# Side-chain changes in a minibinder for a Streptomyces SHOCT domain protein

The target was a SHOCT domain-containing protein from an unclassified Streptomyces, and the sequence used may represent just one domain of it. Its binding site was largely helical and ended in a short loop, mixing charged and polar side chains with nonpolar ones.

Target sequence: MANFFMTGAAMLARHADEKLAQRKRESRRRAGAEGRRSAEAARRQSVNNTLDELRRKLTLGMIGRQEFDEAVASLGNQGLSPEGAASTPPPLQP

Starting binder, 79 residues: DELEDAQIIAEIIAERLARDSGAEFSARVYRDKDGDIWARIRWRKNGRPTRYLRLRASSPSELIRRIIEAAREILRRLR

Folding the sequences together gives this model.
Amino acid sequence: MANFFMTGAAMLARHADEKLAQRKRESRRRAGAEGRRSAEAARRQSVNNTLDELRRKLTLGMIGRQEFDEAVASLGNQGLSPEGAASTPPPLQP
Amino acid sequence: DELEDAQIIAEIIAERLARDSGAEFSARVYRDKDGDIWARIRWRKNGRPTRYLRLRASSPSELIRRIIEAAREILRRLR
Repeated sequence: MANFFMTGAAMLARHADEKLAQRKRESRRRAGAEGRRSAEAARRQSVNNTLDELRRKLTLGMIGRQEFDEAVASLGNQGLSPEGAASTPPPLQP
Repeated sequence: DELEDAQIIAEIIAERLARDSGAEFSARVYRDKDGDIWARIRWRKNGRPTRYLRLRASSPSELIRRIIEAAREILRRLR
């Protein structure tokens, strides 16, 4: 339960930013547009996968609308939402 | 760029809204000179004029939250 909020949002934001920045610098000149598009496609796929998972959980009643909205909003930030980790056990993380 | 993720998320939300509603949707995210972050949402339902909404936020997370709230209101009005 708590794992999906923390894991998905944090991994998505941090990984995508770091990788994209590197690709952007090297590909700016010309054919680098191909690398930039590939990195962006990977990020879009990751966002879509997370949204599909969240929507499925909402449909199954495992989360409420407010919880869904907060999880989606947190994808826009770099930081991991500690709320997801802490509200349940922080879980595996003391 | 810190807005790249927000732009991607906003575009995906717009795509899903279009699929669910049958209306055209698009969204653009940008930063103004004062550092505030904005989204411009545009939508058009067949038979009605194109509509626009601009949303301001101080962070990408706040912006996405405002986009979601606006999307629900827009969908309700498109019924």

The binder's first helix lay along target residues R43 to D52 and also reached L75, while its second helix faced target residues R65 to N77. Each candidate carried one change to the best design so far and was compared with it. Nothing was measured experimentally, and all structures and binding effects were computational predictions.

## E11->D

The predicted effect of E11->D on affinity was strongly detrimental. In the binder's first helix, E11 had formed a salt bridge with target R44, despite lying near the like charge of target E40. The candidate had no reliable bound structure. Aspartate keeps the charge but is one carbon shorter, so it may have lacked the necessary reach.

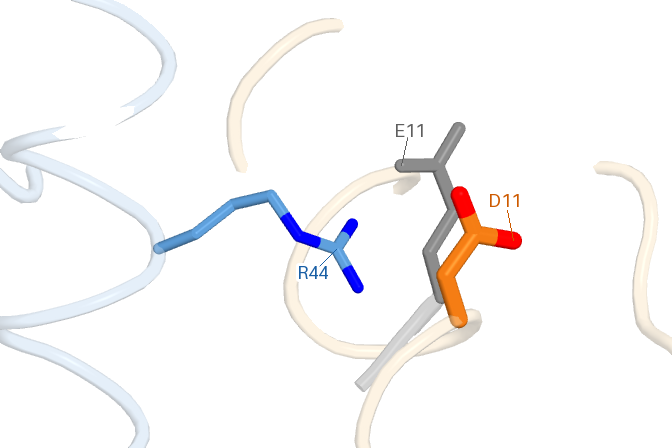
E11->D beside target R44, with the old side chain in gray, the new one in orange and the target's residues in blue. Dashes in these pictures mark polar contacts in a single prediction; the text counts only contacts that most of the models share.

## I9->Y

When introduced into this binder, I9->Y greatly impaired predicted binding. I9, in the first helix, had rested against target V47 and L75, a nonpolar surface well suited to isoleucine. The tyrosine variant could not be placed with confidence, possibly because its ring fitted that surface poorly.

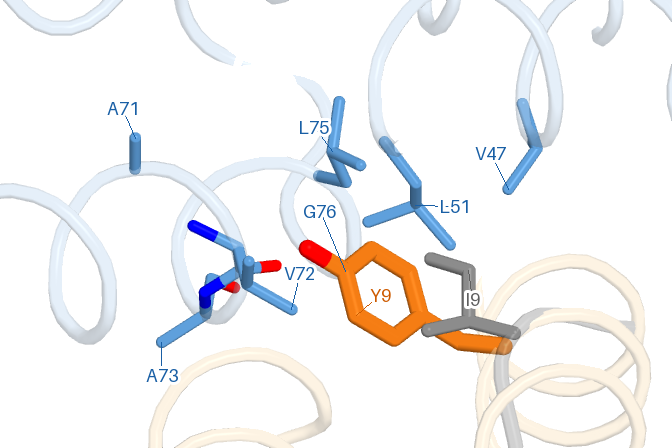
I9->Y laid onto the earlier design's pose, near target V47, L51, V72 and L75.

## S61->K

S61->K was expected to weaken binding severely. From the second helix, S61 had made hydrogen bonds to target N77 and the backbone of target A73. No dependable complex emerged with lysine, whose long, positively charged side chain may have been a poor substitute for the hydroxyl.

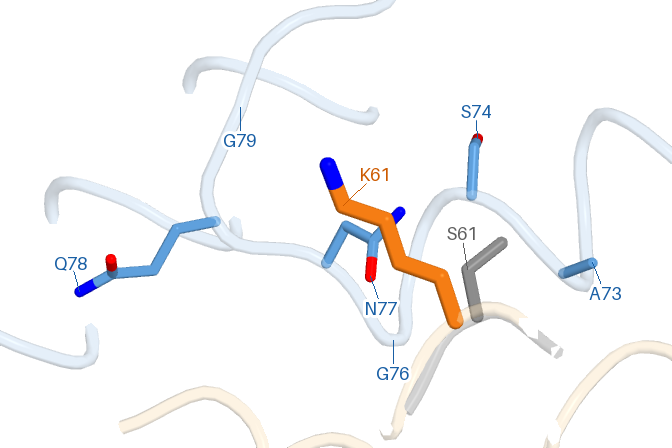
S61->K laid onto the earlier design's pose, near target A73, S74 and N77.

## R72->W

If R72->W was introduced, binding was predicted to improve. Binder R72, in the second helix, had formed a salt bridge with target D69, but it also pressed against target R65, another positive charge. Tryptophan lay against target L58, R65 and F68 and made a hydrogen bond to D69. The gain plausibly came from removing the repulsion and covering nonpolar surface while retaining a polar link. W72 was carried forward.

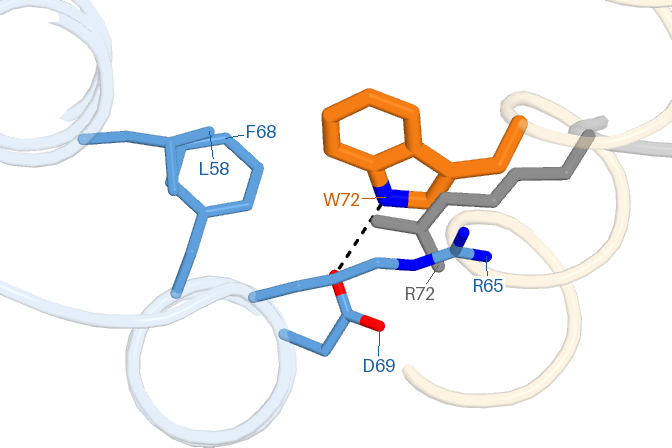
R72->W among target L58, R65, F68 and D69.

## E11->W

For E11->W, the computed effect on affinity was highly unfavorable. In the W72 design, binder E11 still paired with target R44, and replacing it left the binding mode uncertain. Tryptophan can lie against arginine, but it cannot form a salt bridge, which suggested that this position needed charge as well as reach.

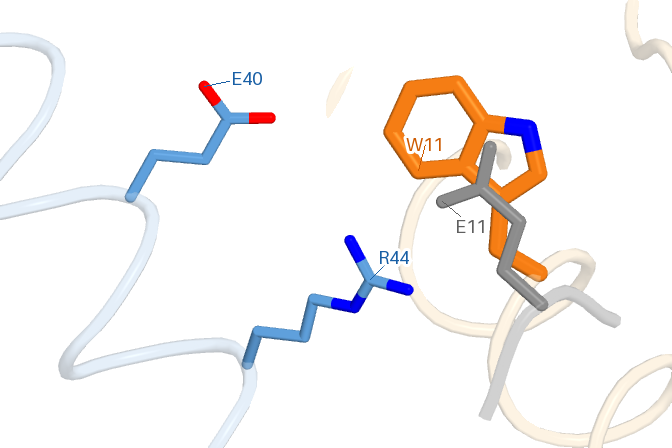
E11->W beside target E40 and R44.

## R16->L

Placed in the binder, R16->L sharply reduced modelled binding. R16, in the first helix, had formed hydrogen bonds to the side chain and backbone of target N48, touched target L51 and made a salt bridge with target D52. The candidate yielded no convincing complex. Leucine might suit L51, but it could supply none of the polar interactions.

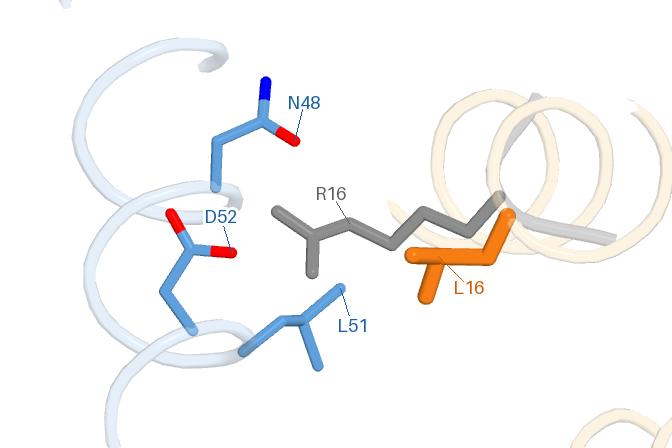
R16->L laid onto the earlier design's pose, near target N48, L51 and D52.

## P60->N

P60->N was expected to leave binding about as it was. Binder P60, in the second helix, had only grazed target G76, whereas asparagine settled against it. Elsewhere, binder I9 lost contact with target L80, and binder S61 with target N77. These losses may have offset the closer fit, and proline was retained.

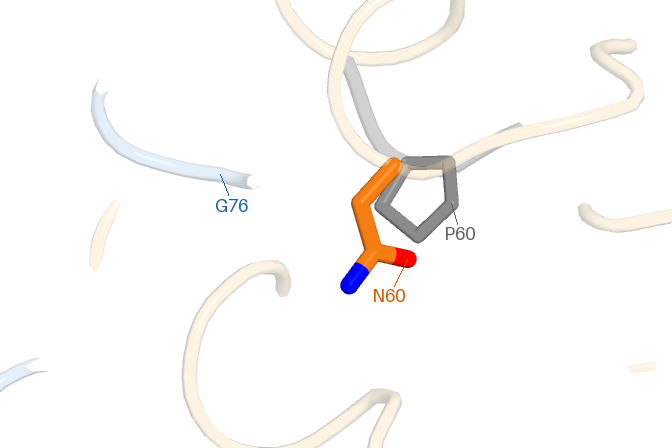
P60->N beside target G76.

## I9->L

With I9->L in the binder, the prediction was for much weaker binding. In the best design so far, I9 touched target V47, L75 and L80; with leucine, no trustworthy arrangement was found. The two residues are equally large and similarly nonpolar but branch at different carbons. Together with the tyrosine result, this pointed to a requirement for shape.

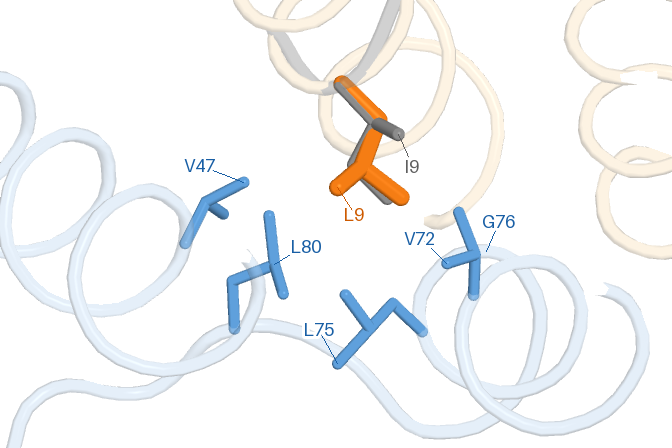
I9->L laid onto the earlier design's pose, near target V47, L75 and L80.

## I68->V

The modelled effect of I68->V on affinity was markedly detrimental. Binder I68, in the second helix, had lain against target D69 and V72, and the valine variant had no well-defined position on the target. Removing one carbon could have loosened the packing, although the contacts hardly explained so large an effect.

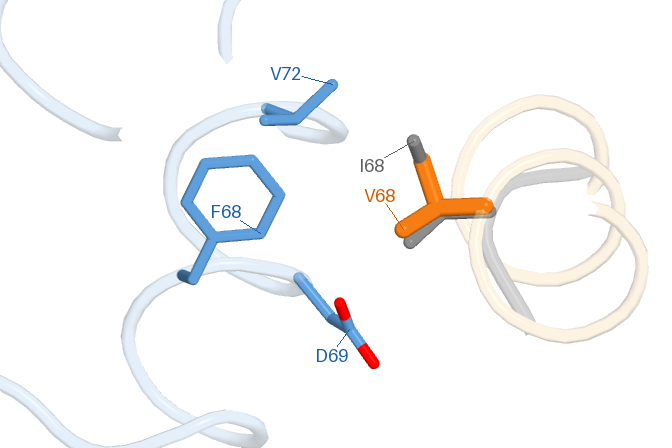
I68->V near target F68, D69 and V72.

## S61->E

When introduced into the W72 design, S61->E improved predicted binding. Serine had made a hydrogen bond to the backbone of target A73 and touched target N77. Glutamate gave up that bond but spread across target A73, S74 and N77, while binder I9 lost contact with target L80. Broader coverage may have helped, though lysine is also long and had fared badly, so charge probably mattered too. E61 was kept alongside W72.

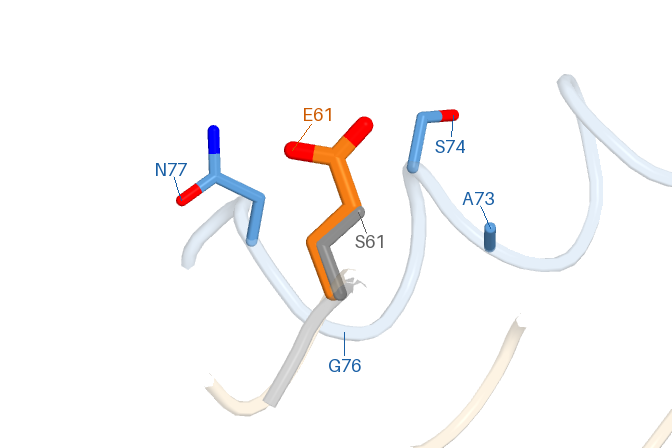
S61->E beside target A73, S74, G76 and N77.

## E2->R

E2->R was expected to weaken binding greatly. E2 sat in a loop at the start of the binder and had no lasting contact with the target, yet the arginine variant could not be positioned reliably. The contacts did not explain this result.

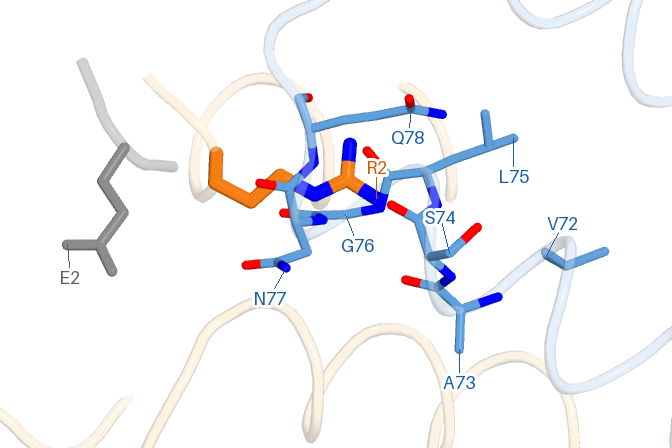
E2->R laid onto the earlier design's pose, with target residues V72 to Q78.

## R16->Y

If the binder carried R16->Y, binding was predicted to be far weaker. R16 had kept its hydrogen bonds to target N48, its contact with target L51 and its salt bridge with target D52. No credible complex was obtained with tyrosine, which can donate a hydrogen bond but, like leucine, lacks positive charge. Both results suggested a need for arginine's charged, hydrogen-bonding tip.

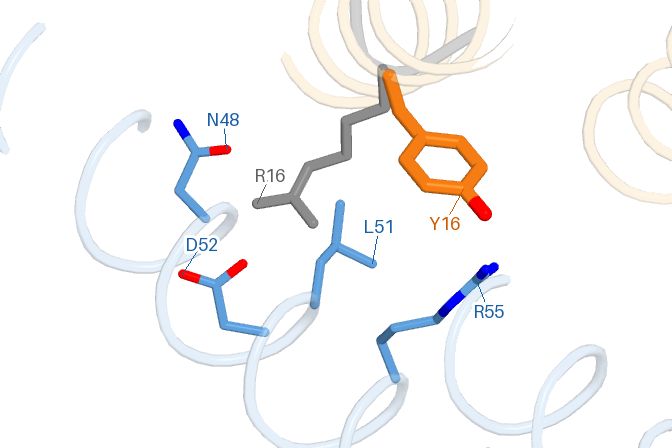
R16->Y laid onto the earlier design's pose, near target N48, L51, D52 and R55.

## E11->D with W72 and E61

The predicted effect of E11->D on affinity in this background was strongly detrimental. Binder E11 had still been paired with target R44, and shortening it again left the complex unresolved. The changes in the second helix had apparently not relaxed the need for glutamate's reach.

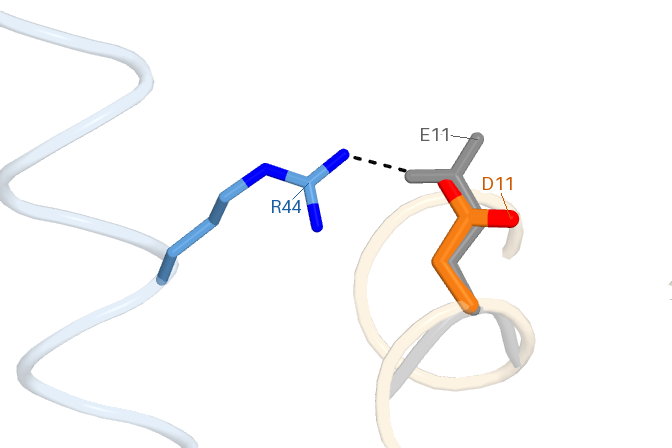
E11->D beside target R44.

## I12->T

Once in the binder, I12->T badly impaired computed binding. I12, in the first helix, had nestled against target R44, V47 and N48, and its replacement gave no clear binding mode. Threonine branches at the same carbon as isoleucine but is smaller and bears a hydroxyl, probably a poor match for V47 and the hydrocarbon stem of R44.

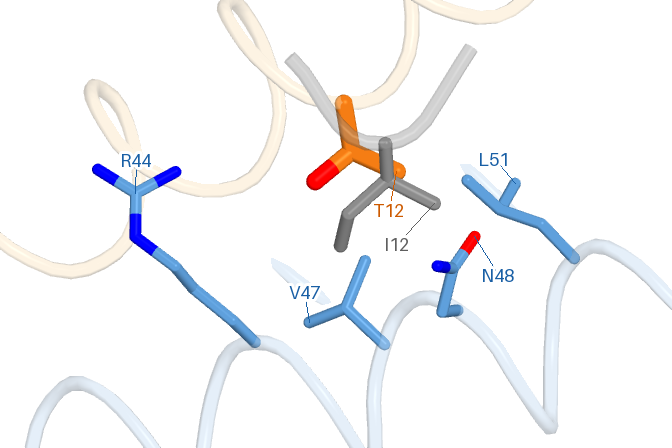
I12->T near target R44, V47, N48 and L51.

## I68->V with W72 and E61

In this background, I68->V was expected to leave binding essentially unchanged. Binder I68 had touched target F68 and D69, while valine touched target D69 and V72, exchanging one nonpolar partner for another. The same change had been very costly before E61 was present, so its effect seemed to depend on context, in a way the contacts did not clarify. Isoleucine stayed.

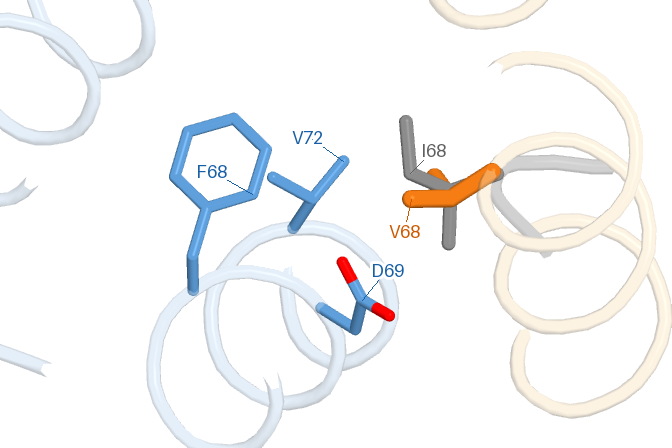
I68->V near target F68, D69 and V72.

## D5->N

If D5->N was introduced, binding was predicted to strengthen. In the first helix, D5 had formed a salt bridge with target R43 and touched target L80. Asparagine kept both partners, now meeting R43 through a hydrogen bond, and added hydrogen bonds to the backbone of target L75 and Q78. Unlike a carboxylate, its amide can donate to backbone carbonyls, which probably outweighed the lost charge pairing. N5 was carried forward.

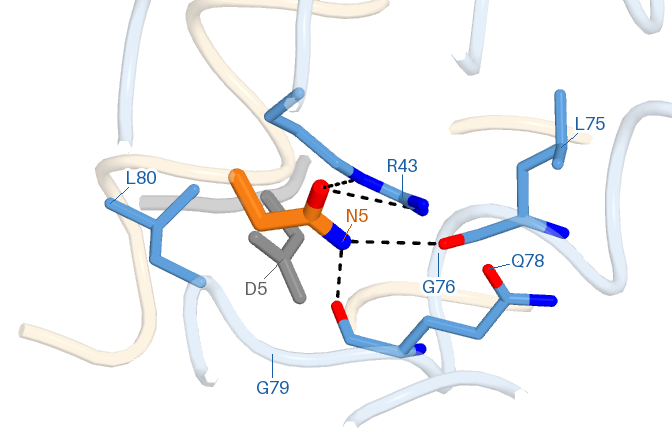
D5->N among target R43, L75, Q78 and L80.

## I12->T with N5, W72 and E61

Here the computed effect of I12->T on affinity was severely unfavorable. Binder I12 had contacted target R44, V47 and N48, whereas threonine touched target V47 and L51. Binder E4 gained a salt bridge with target R43, but binder N5 lost its hydrogen bond to the backbone of target L75, and binder I68 parted from target F68. The smaller residue thus appeared to disturb the seating of both helices.

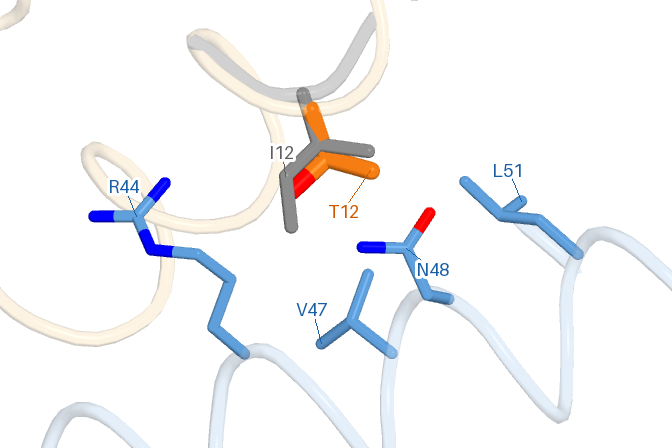
I12->T near target R44, V47, N48 and L51.

## The final design and the target's preferences

The best design overall combined R72->W, S61->E and D5->N. It was predicted to bind far better than the starting binder, and its interface was modelled with confidence.

Final sequence: DELENAQIIAEIIAERLARDSGAEFSARVYRDKDGDIWARIRWRKNGRPTRYLRLRASSPEELIRRIIEAAWEILRRLR

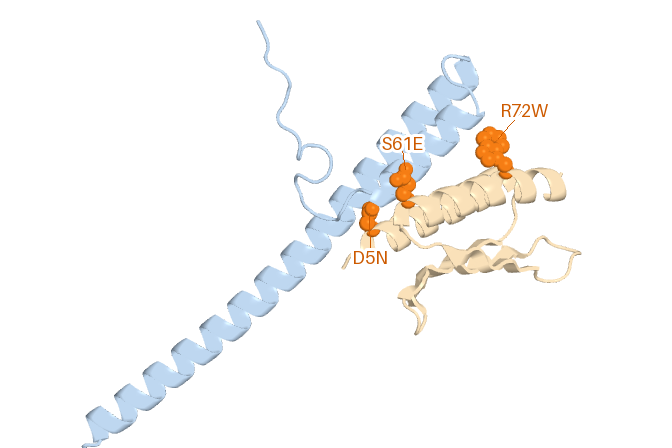
The final complex, with the target in pale blue, the binder in pale orange and the side chains that differ from the start as orange spheres.

In the binder's first helix, the predictions favored isoleucine at positions 9 and 12, both against target V47. Around them, they favored a long acid at 11 for target R44, arginine at 16 for target N48 and D52, and an amide at 5 for target R43 and the backbone of L75 and Q78.

In the second helix, they favored tryptophan at 72, over target L58, R65 and F68, and glutamate at 61, which in the final model also made a hydrogen bond to target N77. Position 60 tolerated asparagine, while isoleucine was the safer choice at 68. Binder I8, I64 and R65 also contributed contacts, the last through a salt bridge with target E70, but were never varied.

The predictions argued against positive charge at binder positions 2 and 61, a shorter or uncharged residue at 11, and loss of the charge at 16. They also disfavored a small polar residue at 12 and any of the tested reshapings at 9, even one as modest as leucine for isoleucine.